Client: The target is the preprotein translocase subunit SecB, from Pseudomonadota.

Target sequence: MFFTRSIVVAVPEYEPPEGKVEITPRNEINVKAINPERSVFMVTMKTSFNDEMDTRAPYMADMECVGFFNVDRAEVPSVEEAVRGVTVTSHAVLYGAIREAIGWISGRQPYGPLTLGLSILAPNTEVSRDDDGKPEGGPSKRKTQRARKESEKS

Starting minibinder sequence: GYRELQEQKFKIDDDDDEGAYYLLRLRIFRDEDDGSKFVEASLEYIDADGDVEEYFNDRFDLDDDEDLDELAARVSLFFTKEQLKAVLNV

Backbone model:
């Protein structure tokens, strides 16, 4: 297991919120068999956040970690099952390594250590910011139908 | 309102078509009004020429077992139901 990118940058002019610091990690995992028997997998995980250097978060990160995972194909004859198992296992291992690396690097930087995952979502629920700060306009009932379902709105 | 907590992407190559792959994208959100979580999930196939076919893009509530059953059925290429729950617990 090794890193090919280890970028953690303290954001200039960071404006600490009164409440929790909100970090939205973006992870991408790519699982690739590297031998003909499909028993050895190279897995690459990329993790990033705050690439726009928004001053409401203390850091930007851009991490890439590579691991190699073996599957006993005598016990797991289905290649599809092997890939599923590797995907789950490698996600846990590589994301854990990336979390540790970010914590370690940021711990030597001006705003102190940042730990990704469940523990960094602020210690209080007090509204520190624009309470009307809706999440990004991302998800909705989307894609379809709900717009005129007058049956629900209002 | 909704707050995006994280995004997870998973890629699996198509064994039968070199350069083609499936892409599963899971965006996990929290509803700020009641604290419940949901995922916006999409599954795409990208062929060797880079053309994209979207199989689905939909919202699934993480506290609704019927939604989890439906999502698991749609993403069985990537996960069993048990594995899917492990991934979404981040």
């Amino acid at each position: 297991m090794f890193f090919t990118r280890s970028i953690v940058v303290a954001v200039p002019e960071y404006e600490p919120p009164e409440g929790k610091v909100e970090i939205t990690p973006r992870n991408e995992i790519n699982v690739k068999a590297i031998n003909p028997e499909r028993s050895v997998f190279m897995v690459t995980m990329k993790t990033s956040f705050n690439d726009e250097m928004d001053t409401r978060a203390p850091y930007m990160a851009d991490m890439e970690c590579v691991g190699f995972f073996n599957v006993d194909r005598a016990e797991v004859p289905s290649v599809e099952e092997a890939v599923r198992g590797v995907t789950v296992t490698s996600h846990a291992v590589l994301y854990g390594a990336i979390r540790e690396a970010i914590g370690w690097i940021s711990g030597r930087q001006p705003y102190g250590p940042l730990t990704l995952g469940l523990s960094i979502l602020a210690p209080n629920t007090e509204v520190s910011r624009d309470d009307d700060g809706k999440p990004e306009g991302g998800p909705s009932k989307r894609k379809t139908q709900r717009a005129r379902k007058e049956s629900e709105k209002s | 309102g909704y707050r995006e907590l994280q995004e997870q992407k998973f890629k699996i190559d198509d064994d039968d078509d070199e350069g083609a792959y499936y892409l599963l994208r899971l965006r996990i959100f929290r509803d700020e009004d009641d604290g419940s979580k949901f995922v916006e999930a999409s599954l795409e196939y990208i062929d060797a020429d880079g053309d994209v076919e979207e199989y689905f893009n939909d919202r699934f509530d993480l506290d609704d077992d019927e939604d989890l059953d439906e999502l698991a059925a749609r993403v069985s290429l990537f996960f069993t139901k048990e594995q899917l729950k492990a991934v979404l617990n981040v």

Consultant: Every structure and outcome discussed here comes from computation, and no affinity has been measured.

Client: What does E4S do, in the binder's first strand?

Consultant: Predicted affinity decreases sharply. Binder Glu4 packs against target Thr24 and forms a salt bridge with target Arg26. Serine keeps a backbone hydrogen bond to Thr24 but loses both the packing and the bridge, probably because it is short and uncharged.

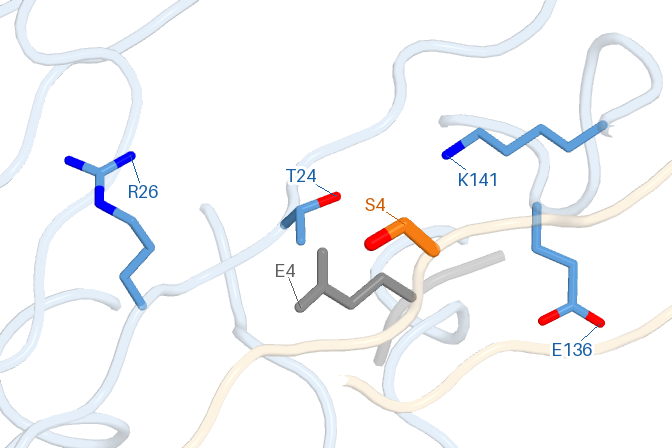
E4S near target Thr24 and Arg26, with the old side chain in gray, the new one in orange and target residues in blue. Each close-up shows one of several predicted models, with close polar atoms joined by dashes; the text follows the consensus of the predictions, so the two can differ.

Client: And K9V, further along that strand?

Consultant: The modelled interaction gets weaker. Like lysine, valine pairs its backbone with target Asn27 and Ile29 and rests against Glu28. However, the pose shifts, and the salt bridges from binder Glu4 to target Arg26 and binder Lys11 to target Glu28 disappear. The cost may lie in those indirect changes.

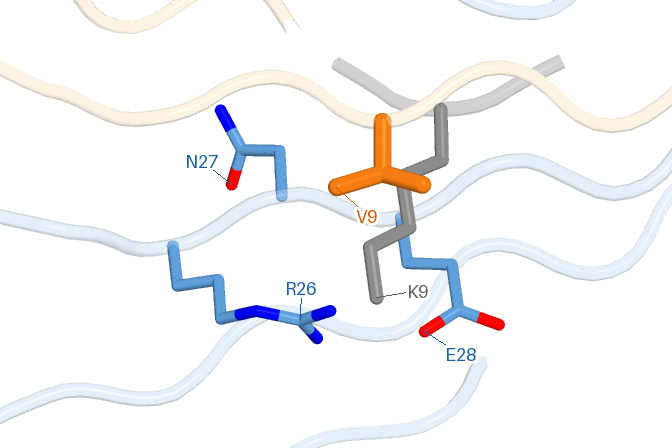
K9V beside target Arg26, Asn27 and Glu28.

Client: What about K9M?

Consultant: Predicted affinity is essentially unchanged, so the parent sequence stays. Methionine preserves the backbone pairing and the packing on target Glu28. Lysine's positive charge therefore seems dispensable, even beside an acidic residue.

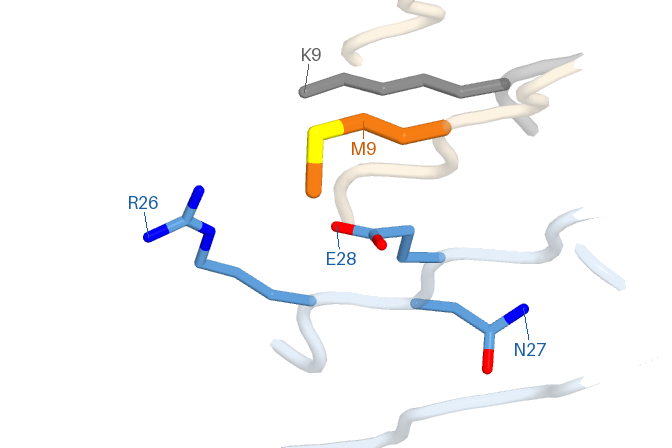
K9M with target Arg26, Asn27 and Glu28.

Client: How do R3W and D13Y fare together, at opposite ends of the first strand?

Consultant: This design underperforms in silico. Tryptophan still lies against target Glu22 but cannot form the salt bridge that binder Arg3 makes with it. Binder Asp13 only grazes target Lys32, whereas tyrosine packs against it and adds a backbone hydrogen bond with target Val31. The lost bridge may outweigh those gains, though the two effects cannot be separated.

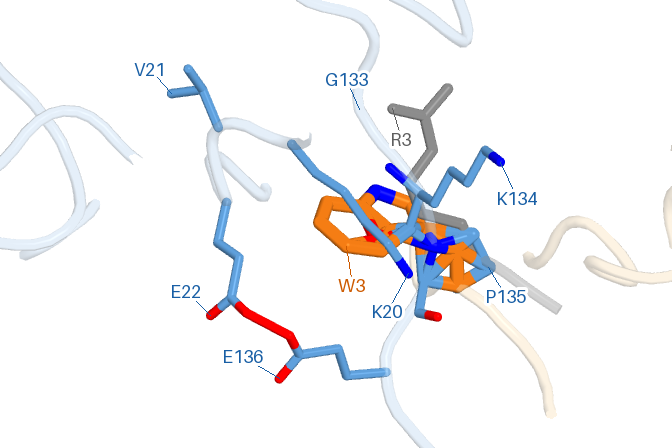
R3W near target Lys20, Val21 and Glu22.

Client: What happens with Q6E and D13P, both in that strand?

Consultant: Predicted affinity increases, and this design becomes the parent sequence. Binder Glu6 keeps glutamine's packing on target Pro25, adds packing on Tyr95, and hydrogen-bonds to Asn27 and Tyr95. Binder Pro13 settles against target Lys32. A carboxylate is a good hydrogen-bond acceptor, and proline may steady the end of the strand, but either mutation could be responsible.

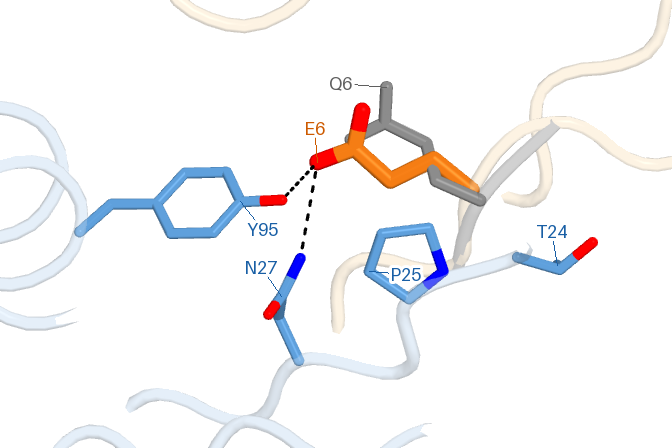
Q6E among target Pro25, Asn27 and Tyr95, with the old binder overlaid on the new pose.

Client: What about I12K in the first strand, with D63N in a loop?

Consultant: The pair is predicted to destabilize the complex. Binder Ile12 packs on Val83 in a target helix, while lysine gives up that contact and merely brushes target Glu80. Binder Asp63 skims the target from Pro135 to Gly138, and asparagine has no lasting contact. Losing the hydrophobic contact is the likelier cause, although neither mutation appears alone.

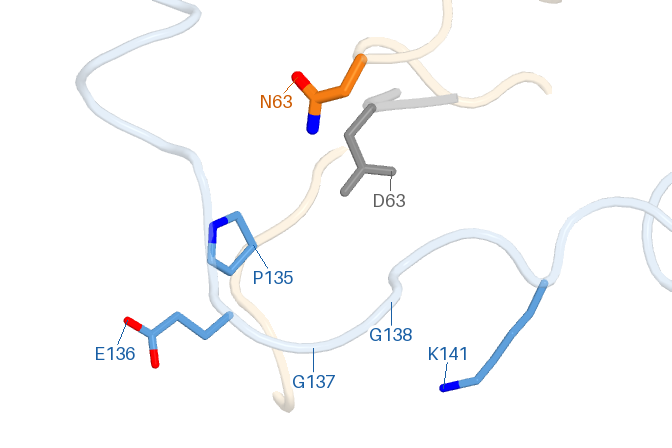
D63N near target Pro135, Glu136, Gly137 and Gly138.

Client: And I28P, in the binder's second strand?

Consultant: The predicted effect is strongly negative. Binder Ile28 has no persistent contact with the target, and the variant cannot be placed reliably, so its contacts are unknown. Proline lacks the backbone NH used in strand pairing and may disrupt the binder's own sheet.

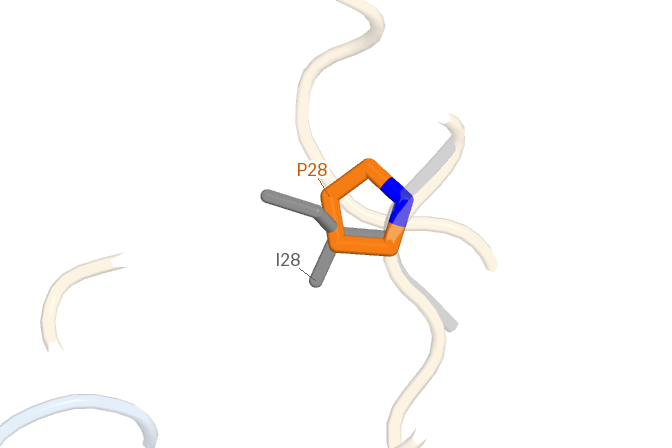
I28P, with the variant overlaid on the earlier design's pose and no target residue close enough to draw.

Client: How about D58I in the fourth strand, with R74M in the first helix?

Consultant: The modelled interaction gets much weaker. Binder Asp58 has no steady partner in this model, and isoleucine only brushes target Arg142 and Thr144. Methionine loses binder Arg74's faint contact with target Glu150, and binder Asp15 stops packing on target Arg38. Each mutation removes a charge near oppositely charged target residues, which may matter, but such light contacts do not explain so large a drop.

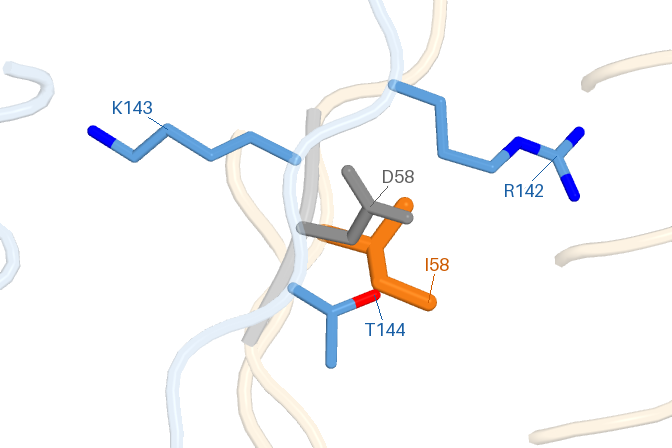
D58I near target Arg142, Lys143 and Thr144, with the old binder overlaid on the new pose.

Client: What does Q8L do, in the middle of the first strand?

Consultant: It outperforms the parent sequence in silico and is carried forward. Binder Gln8 packs on target Asn27 and His91 and hydrogen-bonds to His91. Leucine keeps the packing without the hydrogen bond. This spot between a target strand and helix seems to suit a nonpolar side chain, perhaps because leucine costs less to remove from water.

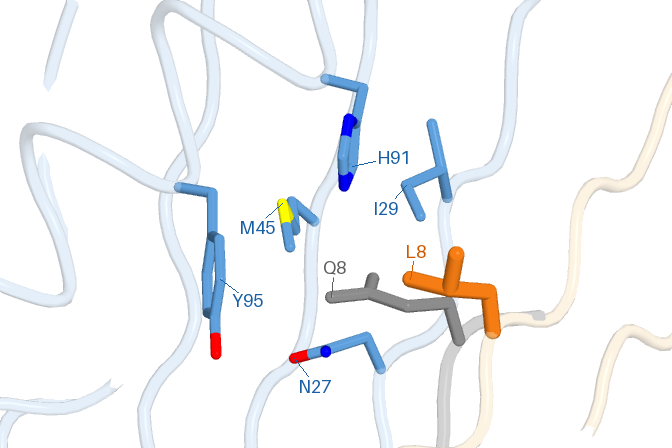
Q8L among target Asn27, Ile29, Met45, His91 and Tyr95.

Client: What about K9I, with V75A in the first helix?

Consultant: Predicted affinity holds about level, and neither mutation is kept. Binder Ile9 retains the backbone pairing and packs on target Arg26 as well as Glu28, while binder position 75 has no steady target contact before or after. Target Arg26 trades its salt bridge with binder Glu4 for one with Glu7 and moves away from the like-charged binder Arg27, which may compensate. Since isoleucine is also beta-branched, branching alone is unlikely to explain the valine result.

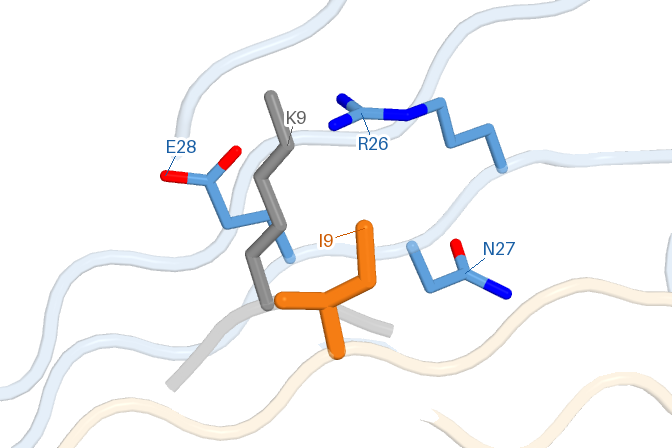
K9I beside target Arg26, Asn27 and Glu28.

Client: What does I28P do in the current parent sequence?

Consultant: Predicted affinity again decreases steeply. This time there is a pose, and binder Pro28, like isoleucine, makes no sustained target contact. The binder shifts, and its Glu4 loses the salt bridge with target Arg26. Both results fit a structural role for Ile28 within the binder.

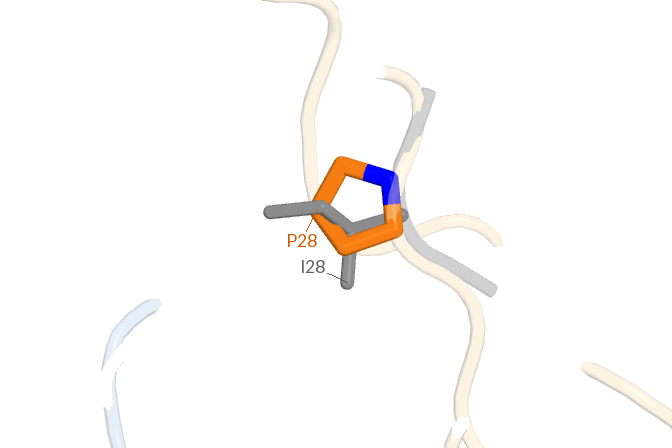
I28P, with the old binder overlaid on the new pose and no target residue within drawing range.

Client: And E4D?

Consultant: It is predicted to destabilize the complex substantially. Binder Asp4 keeps the backbone hydrogen bond and packing with target Thr24, but loses the salt bridge to Arg26. Aspartate has glutamate's charge and is one methylene shorter. Taken with the serine result, this suggests that the position needs glutamate's reach.

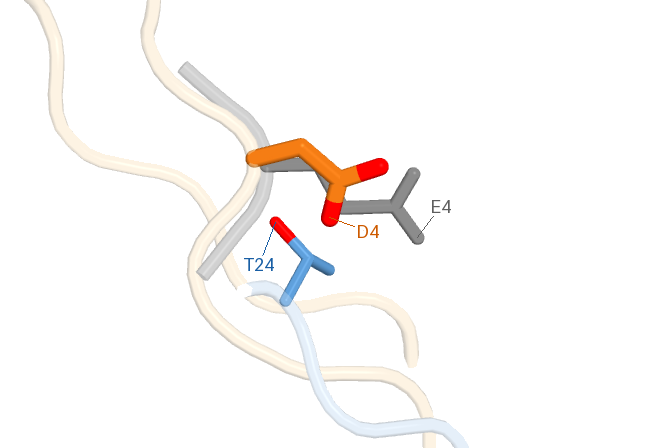
E4D beside target Thr24, with the old binder overlaid on the new pose.

Client: What about F60Y, in the fourth strand?

Consultant: The modelled interaction is about as strong as before, and the parent sequence stands. Neither ring makes steady contact with the target, so the added hydroxyl appears to be tolerated without contributing.

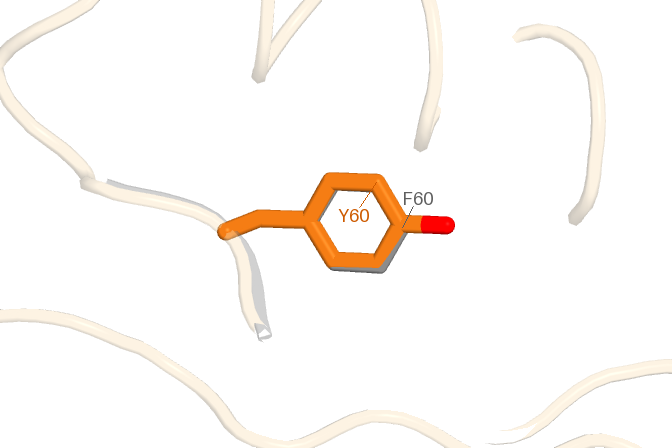
F60Y, with the old binder overlaid on the new pose and no target residue near enough to show.

Client: How do Y2E in the first strand and L77Y in the first helix fare?

Consultant: Their predicted effect is negative. Glutamate loses binder Tyr2's light touch on target Thr144. Binder Leu77 grazes target Arg84, and tyrosine grazes both Arg84 and Pro139. The binder adopts a different pose, but these marginal contacts do not reveal why, or which mutation is responsible.

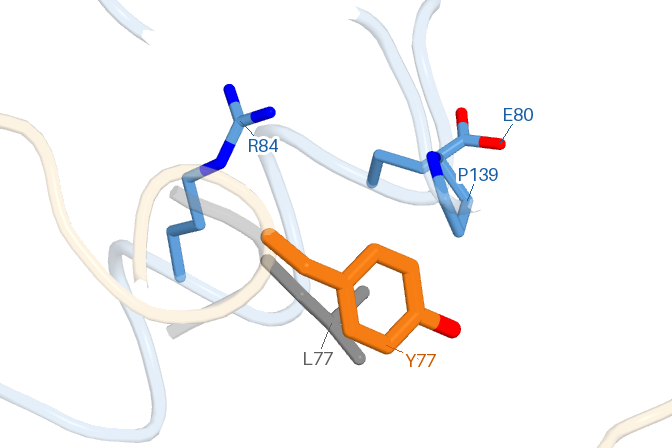
L77Y near target Glu80, Arg84 and Pro139, with the old binder overlaid on the new pose.

Client: And P13G, at the end of the first strand?

Consultant: It underperforms by a wide margin in silico. In these models, proline and glycine both make only slight contact with target Val31, while binder Gln83 loses its packing on target Arg84 as the pose shifts. Glycine's flexibility may loosen the strand end. That favors proline over glycine, without showing how much proline gains over the original aspartate.

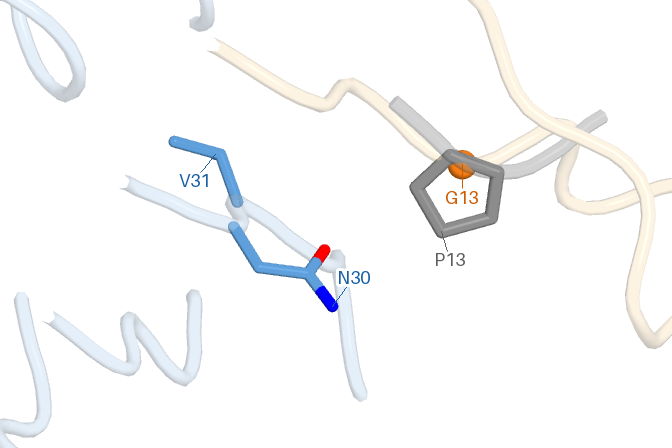
P13G beside target Asn30 and Val31.

Client: What about R30Y in the second strand, with K37W in the third?

Consultant: Predicted affinity decreases greatly. Binder Arg30 forms salt bridges with Asp130 and Asp131 in a target loop and hydrogen-bonds to the Asp130 backbone, while binder Lys37 lightly touches the same aspartates. Neither aromatic replacement keeps a steady contact, and new contacts from binder Glu6 to target Ser119 and Ile120 do not make up for it. This acidic loop probably wants positive partners, though the loss cannot be assigned to one mutation.

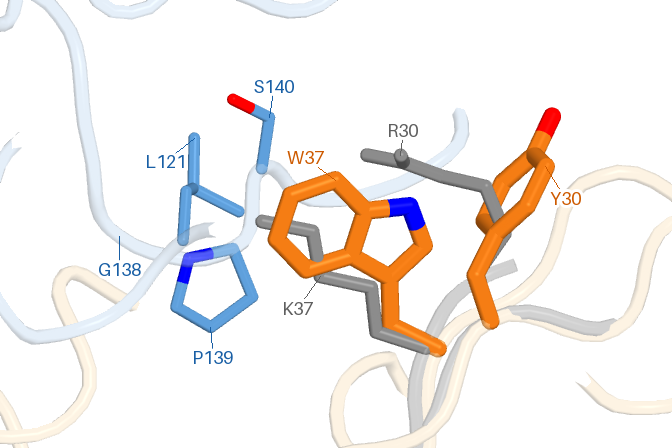
R30Y and K37W with target Leu121, Gly138, Pro139 and Ser140, and the old binder overlaid on the new pose.

Client: Which design is best overall?

Consultant: The one carrying Q6E, Q8L and D13P. It far outperforms the starting sequence in silico, and its interface is modelled with confidence.

Final sequence: GYRELEELKFKIPDDDDEGAYYLLRLRIFRDEDDGSKFVEASLEYIDADGDVEEYFNDRFDLDDDEDLDELAARVSLFFTKEQLKAVLNV

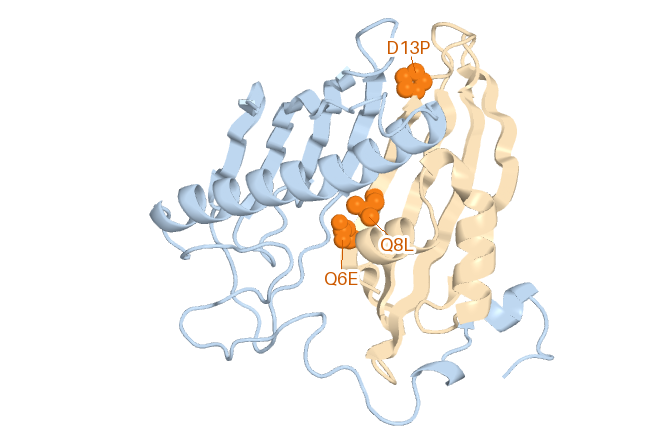
The final complex, with the target in pale blue, the binder in pale orange and the side chains that differ from the start as orange spheres.

Client: So what does this target want from a binder?

Consultant: The predictions favor a strand whose backbone, at binder positions 7, 9 and 11, pairs with the target from Pro25 to Val31. They favor nonpolar side chains along it: binder Leu8 against target Asn27 and His91, Phe10 against Ile29, Thr87 and His91, and Ile12 against Val83. Binder Phe79 extends that packing to target Thr87 and Val88. Binder Glu6, which hydrogen-bonds to target Asn27, and Pro13 at the strand's end are favored as a pair.

Around this strand, the models favor complementary charges, most clearly a full-length glutamate at binder position 4 for target Arg26. Binder Arg3 also pairs with target Glu22, Lys11 with Glu28, Asp15 with Arg38, Arg30 with Asp130 and Asp131, and, in the final model, Asp58 with Arg148.

The predictions argue against serine or aspartate at binder position 4, valine at 9, glycine at 13 and proline at 28. With less certainty, since these mutations come in pairs, they also argue against a charge at position 12 and against replacing the basic residues at 3, 30 and 37 with aromatics.